# Interface mutations in a minibinder against an NYN domain-containing protein

The target is an NYN domain-containing protein from Bacteria candidate phyla.

Target sequence, possibly a single domain of the protein: MLHRPCFVVHFVRTLIGDRIYIVKKKSTTYAFIDASNIIYGTQNEGWKVDFKKLYKYLTERYKCSKIYYFAGLENKNTKQQKFYKLLSKIGYDLILKKVKIYIQPDGTKVRKANCDVDLTFYAMKDIDRFNRVLFLSGDGDFEILIRHFLFLKKGVFVLANSKRTAREIKQLKNIQFNDLGVLKGTLELDQQKRRRLRTSPPHVL

Starting binder sequence: MSADENETPDERRERKLRLFAELFMEYHEAIMRHGSGSPLAREIRATFKEYAETFDNGGDVSDADFEELRRLVQELAAQ

This is the structural model for those sequences.
Amino acid sequence: MLHRPCFVVHFVRTLIGDRIYIVKKKSTTYAFIDASNIIYGTQNEGWKVDFKKLYKYLTERYKCSKIYYFAGLENKNTKQQKFYKLLSKIGYDLILKKVKIYIQPDGTKVRKANCDVDLTFYAMKDIDRFNRVLFLSGDGDFEILIRHFLFLKKGVFVLANSKRTAREIKQLKNIQFNDLGVLKGTLELDQQKRRRLRTSPPHVL
Amino acid sequence: MSADENETPDERRERKLRLFAELFMEYHEAIMRHGSGSPLAREIRATFKEYAETFDNGGDVSDADFEELRRLVQELAAQ
């Protein structure tokens, strides 16, 4: 895994009054990925994300220095485990939550792995370590967390499937929303390269 | 929903993560209403950071610790 810098220094043009100044600015970007939301959203659009391409895109275009991947972990799912091992080798920081199976009164099984609690915890744990956040989810349950980022004056970017993103998130002022679907050509898993991956895509929960 | 003597380590972790997230959301609502600059608001933020680091490093954040944090958040919300 290549080392990423802890922060990026760049020069920006800043308007103060009627004059433009060149100002040195330090920024550190963390990404928080709600994996099931992104996987389900792209599958509904008929394509699959290549998570190696996604990692490269996030580190190069957004300058992310830490990329959290929040997902469920199913017991005895060896294909999923191989996929997670690959993601860890790529450089994702995996936060995995055991999928719980509930047996309904009629004998059917319900699988639950709600990672919004874990995501909130890690965002608060690291809150002083980033001034820009890239949030990969369209789930409206995250509106309050995003508002907290904005209240703290962080730069907020949302990258998600636009047609499946909650209205509450799209209506927020001062965020940069980008449609993940526009990136299909850049991020799509190549059919010819699927044979070299030994893992199936994660099951969408 | 409450802690009991038969709670597994995984169940304890899940319950404590839920407590952390719940109190954070209550804190967020309070600072949106009352501001984040007061000494109490700053103390609560530092406490969240301390507890999160302790928990993440394998230490214990006790139920008593969470009850104290809840009391502080409730005090902030009542301002």
């Amino acid at each position: 895994m290549l080392h990423r810098p802890c922060f990026v220094v760049h020069f920006v043009r800043t308007l103060i009054g009627d004059r433009i100044y060149i100002v040195k600015k330090k920024s550190t970007t963390y990404a928080f990925i709600d994996a099931s939301n992104i996987i389900y959203g792209t599958q509904n659009e008929g394509w699959k994300v290549d998570f190696k391409k996604l990692y490269k895109y996030l580190t190069e275009r957004y300058k992310c220095s830490k990329i959290y991947y929040f997902a469920g972990l199913e017991n005895k799912n060896t294909k999923q485990q191989k996929f997670y091992k690959l993601l860890s080798k790529i450089g994702y920081d995996l936060i995995l939550k055991k999928v719980k199976i509930y047996i309904q009164p009629d004998g059917t099984k319900v699988r639950k792995a709600n990672c919004d609690v874990d995501l909130t915890f890690y965002a608060m744990k690291d809150i002083d370590r980033f001034n820009r956040v890239l949030f990969l989810s369209g789930d409206g349950d995250f509106e309050i967390l995003i508002r907290h980022f904005l209240f703290l004056k962080k730069g907020v970017f949302v990258l998600a499937n636009s047609k499946r993103t909650a209205r509450e998130i799209k209506q927020l002022k001062n965020i940069q929303f980008n449609d993940l679907g526009v990136l299909k050509g850049t991020l799509e898993l190549d059919q010819q390269k699927r044979r070299r991956l030994r893992t199936s895509p994660p099951h969408v929960l | 929903m409450s802690a009991d003597e038969n709670e597994t380590p995984d169940e304890r972790r899940e319950r404590k993560l839920r407590l952390f997230a719940e109190l954070f959301m209550e804190y967020h609502e309070a600072i949106m209403r009352h501001g984040s600059g007061s000494p109490l608001a700053r103390e609560i933020r530092a406490t969240f950071k301390e507890y999160a680091e302790t928990f993440d490093n394998g230490g214990d954040v006790s139920d008593a610790d969470f009850e104290e944090l809840r009391r502080l958040v409730q005090e902030l919300a009542a301002q």

All structures and binding effects described here are computed predictions rather than measurements.

(1) If the binder takes on phenylalanine 20 to tyrosine and glutamate 29 to alanine, both in helix 1, its engagement with the target will likely be enhanced. Tyr20 lies against the target's Phe121 and Met124 as phenylalanine did, while position 29 has no steady partner before or after. The binder's Ala21 loses contact with the target's Val117. These contacts do not explain the gain, and neither mutation can be credited alone. Both pass into the running best.

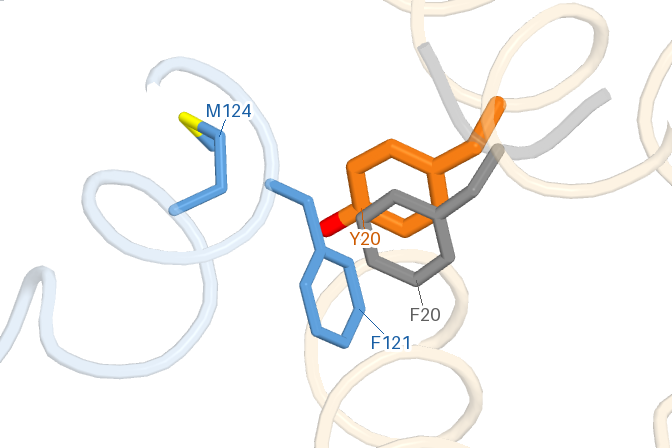
Phenylalanine 20 to tyrosine, with the old side chain in gray, the new one in orange and the target's Phe121 and Met124 in blue. The close-ups each come from a single predicted structure, whose polar contacts are dashed; the text counts only contacts that most of the models share.

(2) Provided tyrosine 20 to aspartate is present, the binder's hold on the target is predicted to loosen greatly. The mutant cannot be placed reliably on the target. Aspartate substitutes a short, charged group for the ring that covered the target's Phe121 and Met124, so the likely cause is lost packing together with the cost of burying a carboxylate. The running best keeps Tyr20.

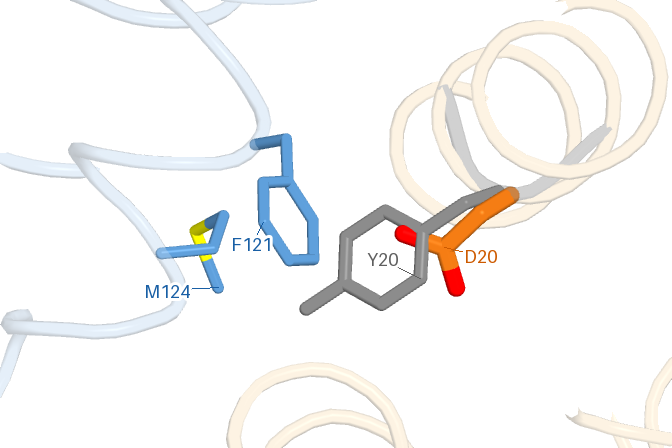
Tyrosine 20 to aspartate, with the mutant laid onto the earlier design's pose beside the target's Phe121 and Met124.

(3) Following glutamate 14 to valine and leucine 17 to lysine in helix 1, predicted binding is sharply reduced. Previously, Glu14 formed a salt bridge with the target's Lys97, and Leu17 rested on its Phe121. No dependable bound arrangement emerges for the mutant. A charged lysine may be a poor substitute for leucine against that ring, although the pair does not separate this effect from removal of the salt bridge. Neither mutation is kept.

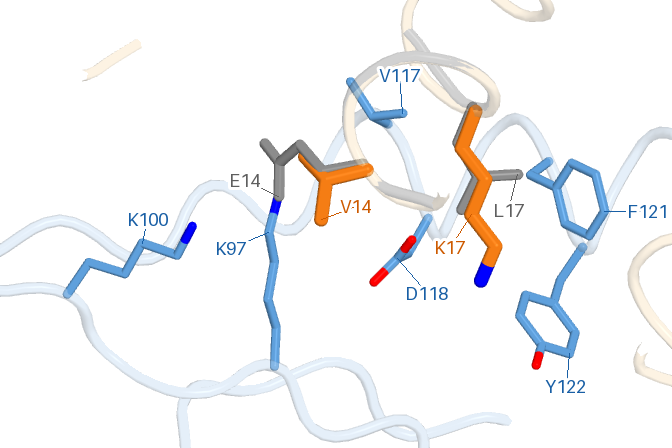
Leucine 17 to lysine and glutamate 14 to valine, with target residues including Lys97, Val117 and Phe121.

(4) If the binder acquires glutamate 14 to methionine and, in helix 2, lysine 49 to arginine, its engagement will likely be severely impaired. Methionine cannot reproduce the salt bridge from Glu14 to the target's Lys97, whereas arginine retains the charge of Lys49, which only grazed the target's Asp128. The mutant's position on the target is too uncertain to reveal new contacts or a cause, and the running best stands.

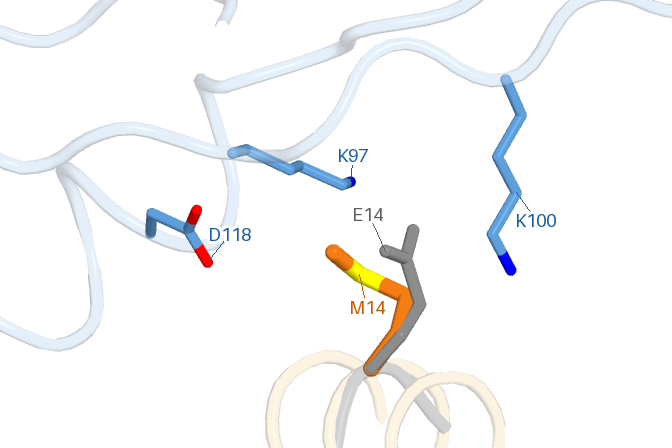
Glutamate 14 to methionine, shown with the target's Lys97, Lys100 and Asp118.

(5) With methionine 25 to valine and methionine 32 to tryptophan present in helix 1, the binder's hold is expected to loosen considerably. Met25 had touched the target's Ile144 and Met32 its Phe151, but the mutant has no trustworthy modelled placement. Valine is shorter than methionine and less favorable in a helix, while tryptophan is bulkier and more rigid. Either could spoil the fit, and both methionines are retained.

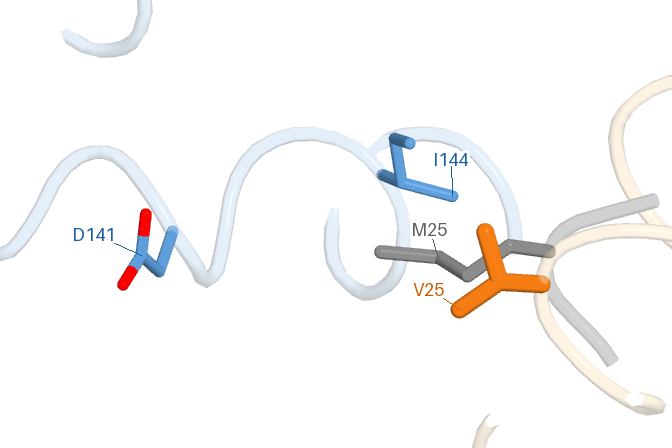
Methionine 25 to valine, shown with the target's Asp141 and Ile144.

(6) Following phenylalanine 24 to serine in helix 1, predicted binding is greatly enhanced. Phe24 contacted the target's Met124 and His148, whereas Ser24 reaches only Met124. Elsewhere, the binder's His28 exchanges packing against the target's His148 for Ile127, its Met32 reaches the target's Lys153, and its Asp56 gains a hydrogen bond to the target's Tyr122. Such dispersed changes suggest that removing the large ring lets the helices settle differently against the target. This mutant becomes the running best.

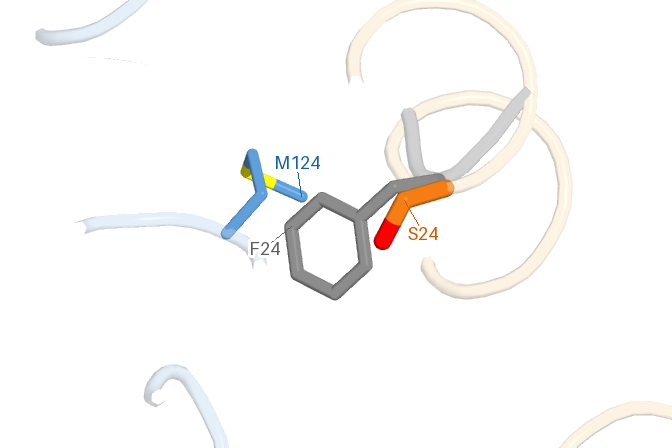
Phenylalanine 24 to serine beside the target's Met124, with the old binder laid onto the new pose.

(7) If the binder takes on aspartate 10 to glycine in helix 1 and aspartate 56 to methionine in helix 2, its engagement will likely be preserved. Position 10 has no stable target contact in either form. Met56 gives up the hydrogen bond to the target's Tyr122 and instead lies against that residue and Lys125, so nonpolar contact may compensate for the polar loss. The running best is unchanged.

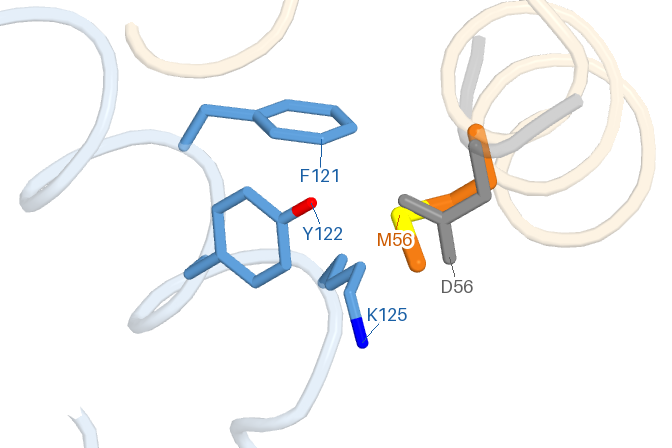
Aspartate 56 to methionine, shown with the target's Phe121, Tyr122 and Lys125.

(8) Provided aspartate 10 to tyrosine and aspartate 56 to tryptophan are present, the modelled hold loosens markedly. Tyr10 gains contact with the target's Lys97, and Trp56 replaces the hydrogen bond with packing against the target's Tyr122 and Lys125. However, the binder's Ala52 leaves the target's Phe121, and its Met32 leaves Lys153. The latter loss also occurred in the tolerated seventh mutant, so disturbance near Phe121 by the added bulk is the more plausible explanation. Both mutations are discarded.

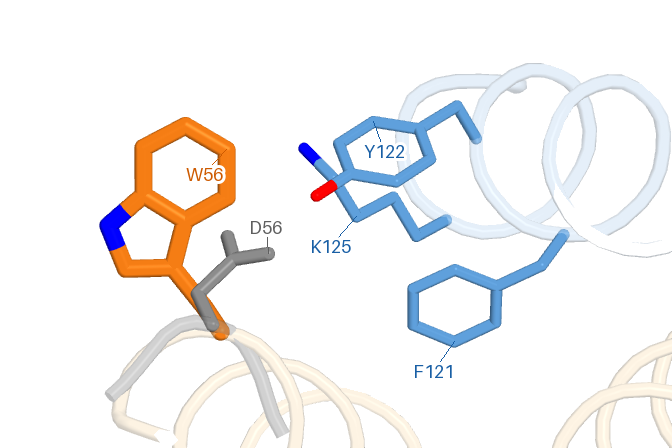
Aspartate 56 to tryptophan, shown with the target's Phe121, Tyr122 and Lys125.

(9) Following arginine 18 to valine and methionine 32 to aspartate in helix 1, computed binding is essentially unaltered. Val18 meets the target's Val117 as arginine did. Asp32 still touches the target's Phe151 and Leu152, though no longer Lys153, and the binder's Asp10 picks up the target's Lys100. With most of their contacts maintained, both mutated positions appear able to accept quite different chemistry. Neither mutation is carried forward.

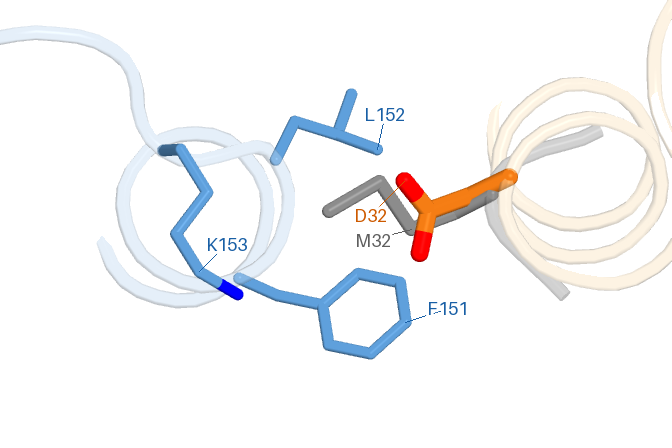
Methionine 32 to aspartate, shown with the target's Phe151, Leu152 and Lys153.

(10) If the binder acquires leucine 17 to alanine, its engagement will likely be strongly impaired. Ala17 still touches the target's Phe121, but a methyl group offers much less surface than leucine. The binder's Ala52 also loses Phe121 and its Asp56 loses the hydrogen bond to the target's Tyr122, although its Ala21 gains the target's Thr120. Leucine probably both covers the ring and helps to position helix 2, a reading consistent with the third mutant. Leu17 stays.

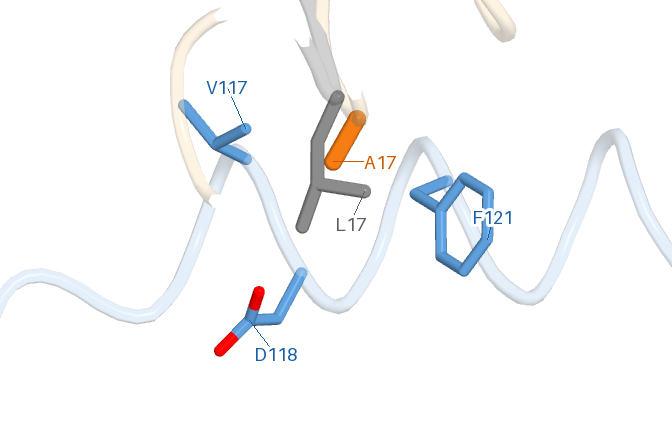
Leucine 17 to alanine, shown with the target's Val117, Asp118 and Phe121.

(11) Provided glutamate 14 to valine is the only mutation, the binder's hold is predicted to remain about the same. Val14 preserves contact with the target's Val117 while forfeiting the salt bridge to Lys97, which therefore seems dispensable here. This points toward Lys17 as the liability in the third mutant, although that binder still carried Phe24. The running best retains Glu14.

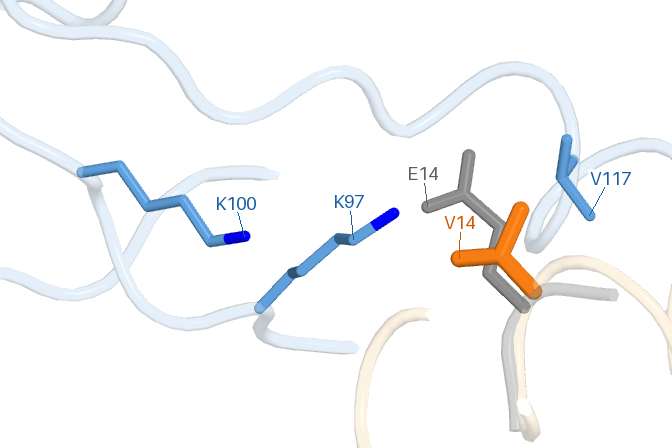
Glutamate 14 to valine, shown with the target's Lys97, Lys100 and Val117.

(12) Following glutamate 14 to alanine and, in helix 2, alanine 52 to isoleucine, predicted binding falls steeply. Ala14 scarcely reaches the target's Lys97 and Val117. Ala52 had contacted the target's Phe121 and Lys125, but Ile52 keeps only Lys125, and the hydrogen bond from the binder's Asp56 to the target's Tyr122 disappears. The branched isoleucine may push helix 2 away from Phe121, though reduced packing at position 14 could also contribute. The pair is not adopted.

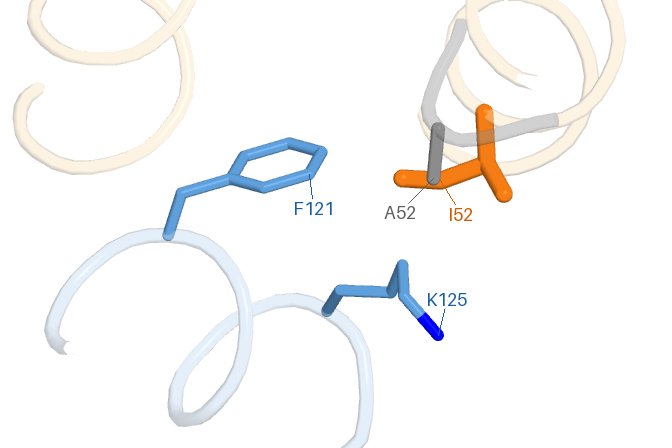
Alanine 52 to isoleucine, shown with the target's Phe121 and Lys125.

(13) If the binder takes on methionine 25 to leucine and, in helix 2, arginine 45 to phenylalanine, its engagement will likely be much impaired. Leu25 retains the target's Met124 and His148 but misses Leu145, which methionine reached. Phe45 only brushes the target's Asp128, with which arginine formed a salt bridge, and the binder's Arg18 loses the target's Val117. Shorter nonpolar reach, the lost charge pair or both may be responsible. The running best stands.

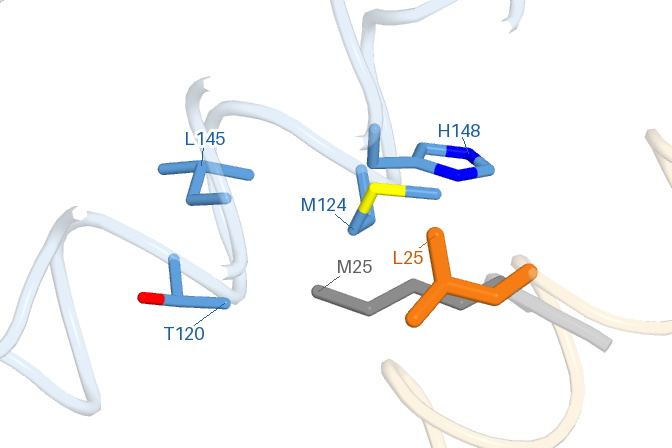
Methionine 25 to leucine, shown with the target's Thr120, Met124, Leu145 and His148.

(14) With methionine 25 to asparagine and alanine 29 to isoleucine present, the binder's hold is expected to loosen greatly. Asn25 touches and hydrogen bonds to the target's His148 but abandons Met124 and Leu145. Ile29 rests on the target's Phe151, which alanine hardly reached, and the binder's His28 gains a hydrogen bond to the target's Asp128. The new polar contacts may not repay the loss of methionine's nonpolar packing, although Ile29 cannot be excluded as a cause. Neither mutation is retained.

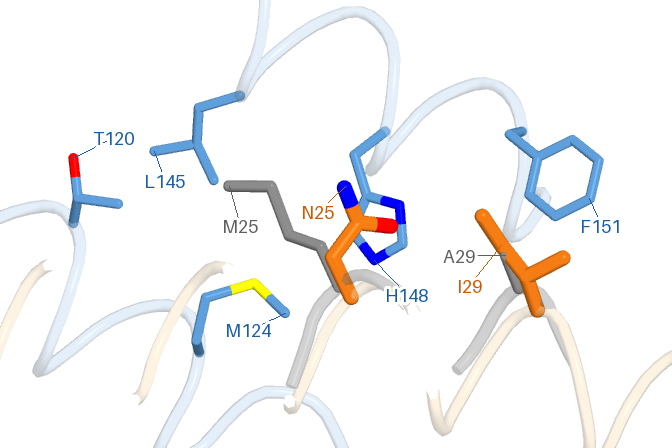
Methionine 25 to asparagine and alanine 29 to isoleucine, with target residues including Met124, Leu145, His148 and Phe151.

(15) Following alanine 29 to glutamate and arginine 45 to lysine, predicted binding is about the same. Glu29 lies against the target's His148 and Phe151, which alanine only skimmed, and Lys45 preserves the salt bridge to the target's Asp128. The binder's Asp10 also pairs with the target's Lys100. Either positive side chain thus appears adequate at position 45, and the original glutamate seems acceptable at position 29. The running best is unchanged.

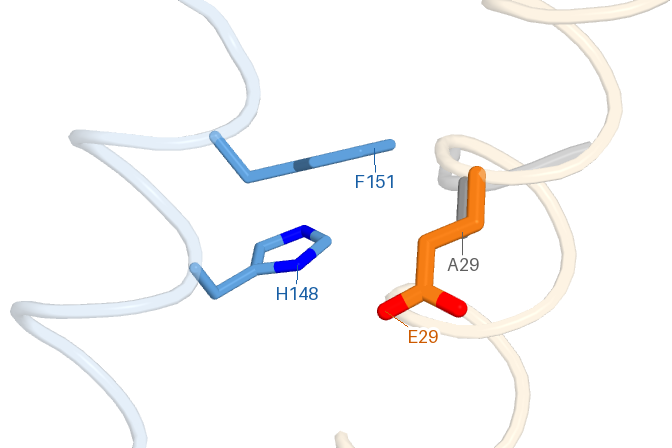
Alanine 29 to glutamate, shown with the target's His148 and Phe151.

(16) If the binder takes on alanine 21 to isoleucine in helix 1 and aspartate 56 to glutamate, its engagement will likely be enhanced. Ala21 made only glancing contact with the target's Thr120 and Met124, whereas Ile21 sits against Thr120 and Phe121. Glu56 trades the hydrogen bond to the target's Tyr122 for packing and a salt bridge with Lys125, and the binder's Met25 gains the target's Ile144. Fuller nonpolar packing and the longer acid's reach may both help, but their effects are not separated. Both mutations are kept.

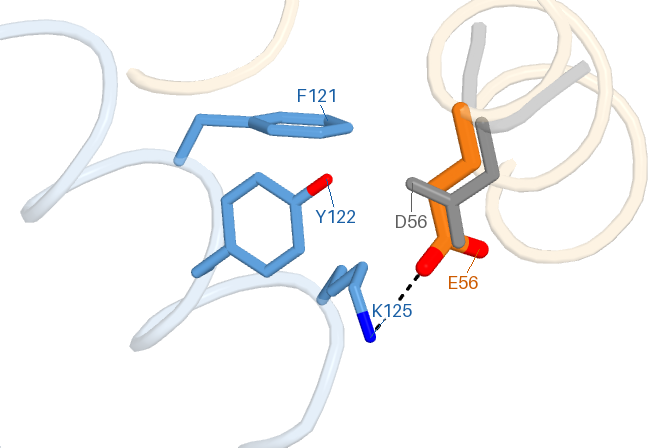
Aspartate 56 to glutamate, shown with the target's Phe121, Tyr122 and Lys125.

This last mutant is the best design overall. It differs from the start by Tyr20, Ile21, Ser24, Ala29 and Glu56, has a confidently modelled interface, and is predicted to bind far better.

Final binder sequence: MSADENETPDERRERKLRLYIELSMEYHAAIMRHGSGSPLAREIRATFKEYAETFENGGDVSDADFEELRRLVQELAAQ

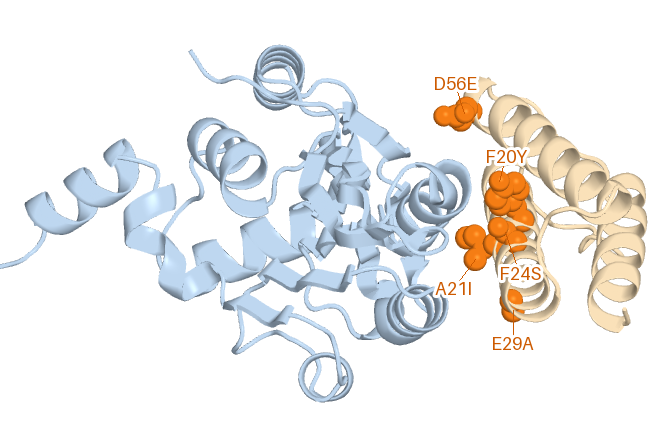
The whole final complex, with the target in pale blue, the binder in pale orange and the side chains that differ from the start as orange spheres.

The predictions favor a binder that surrounds the target's Phe121 with closely fitted, largely nonpolar side chains: Leu17, an aromatic ring at position 20 and Ile21 from helix 1, with Phe55 and a small Ala52 from helix 2. They also favor a long, flexible methionine at binder position 25, spanning the target's Met124, Ile144, Leu145 and His148. Every mutant that replaces it fares much worse, though each carries a second mutation. At neighboring position 24, a small serine in place of phenylalanine gives the clearest isolated gain.

Around this core, the favored design pairs Glu56 with the target's Lys125, keeps a positive residue at position 45, and rests His28 and Met32 on the target's Leu152 and nearby side chains. Binder positions 10, 14, 18, 29 and 32 each tolerate some substitution. The predictions argue against aspartate at position 20 and alanine at position 17 and, less certainly, against a charge at 17, a bulky residue at 52 or tryptophan at 56. Additional peripheral contacts appear to offer little when packing around the target's Phe121 or the binder's Met25 is disturbed.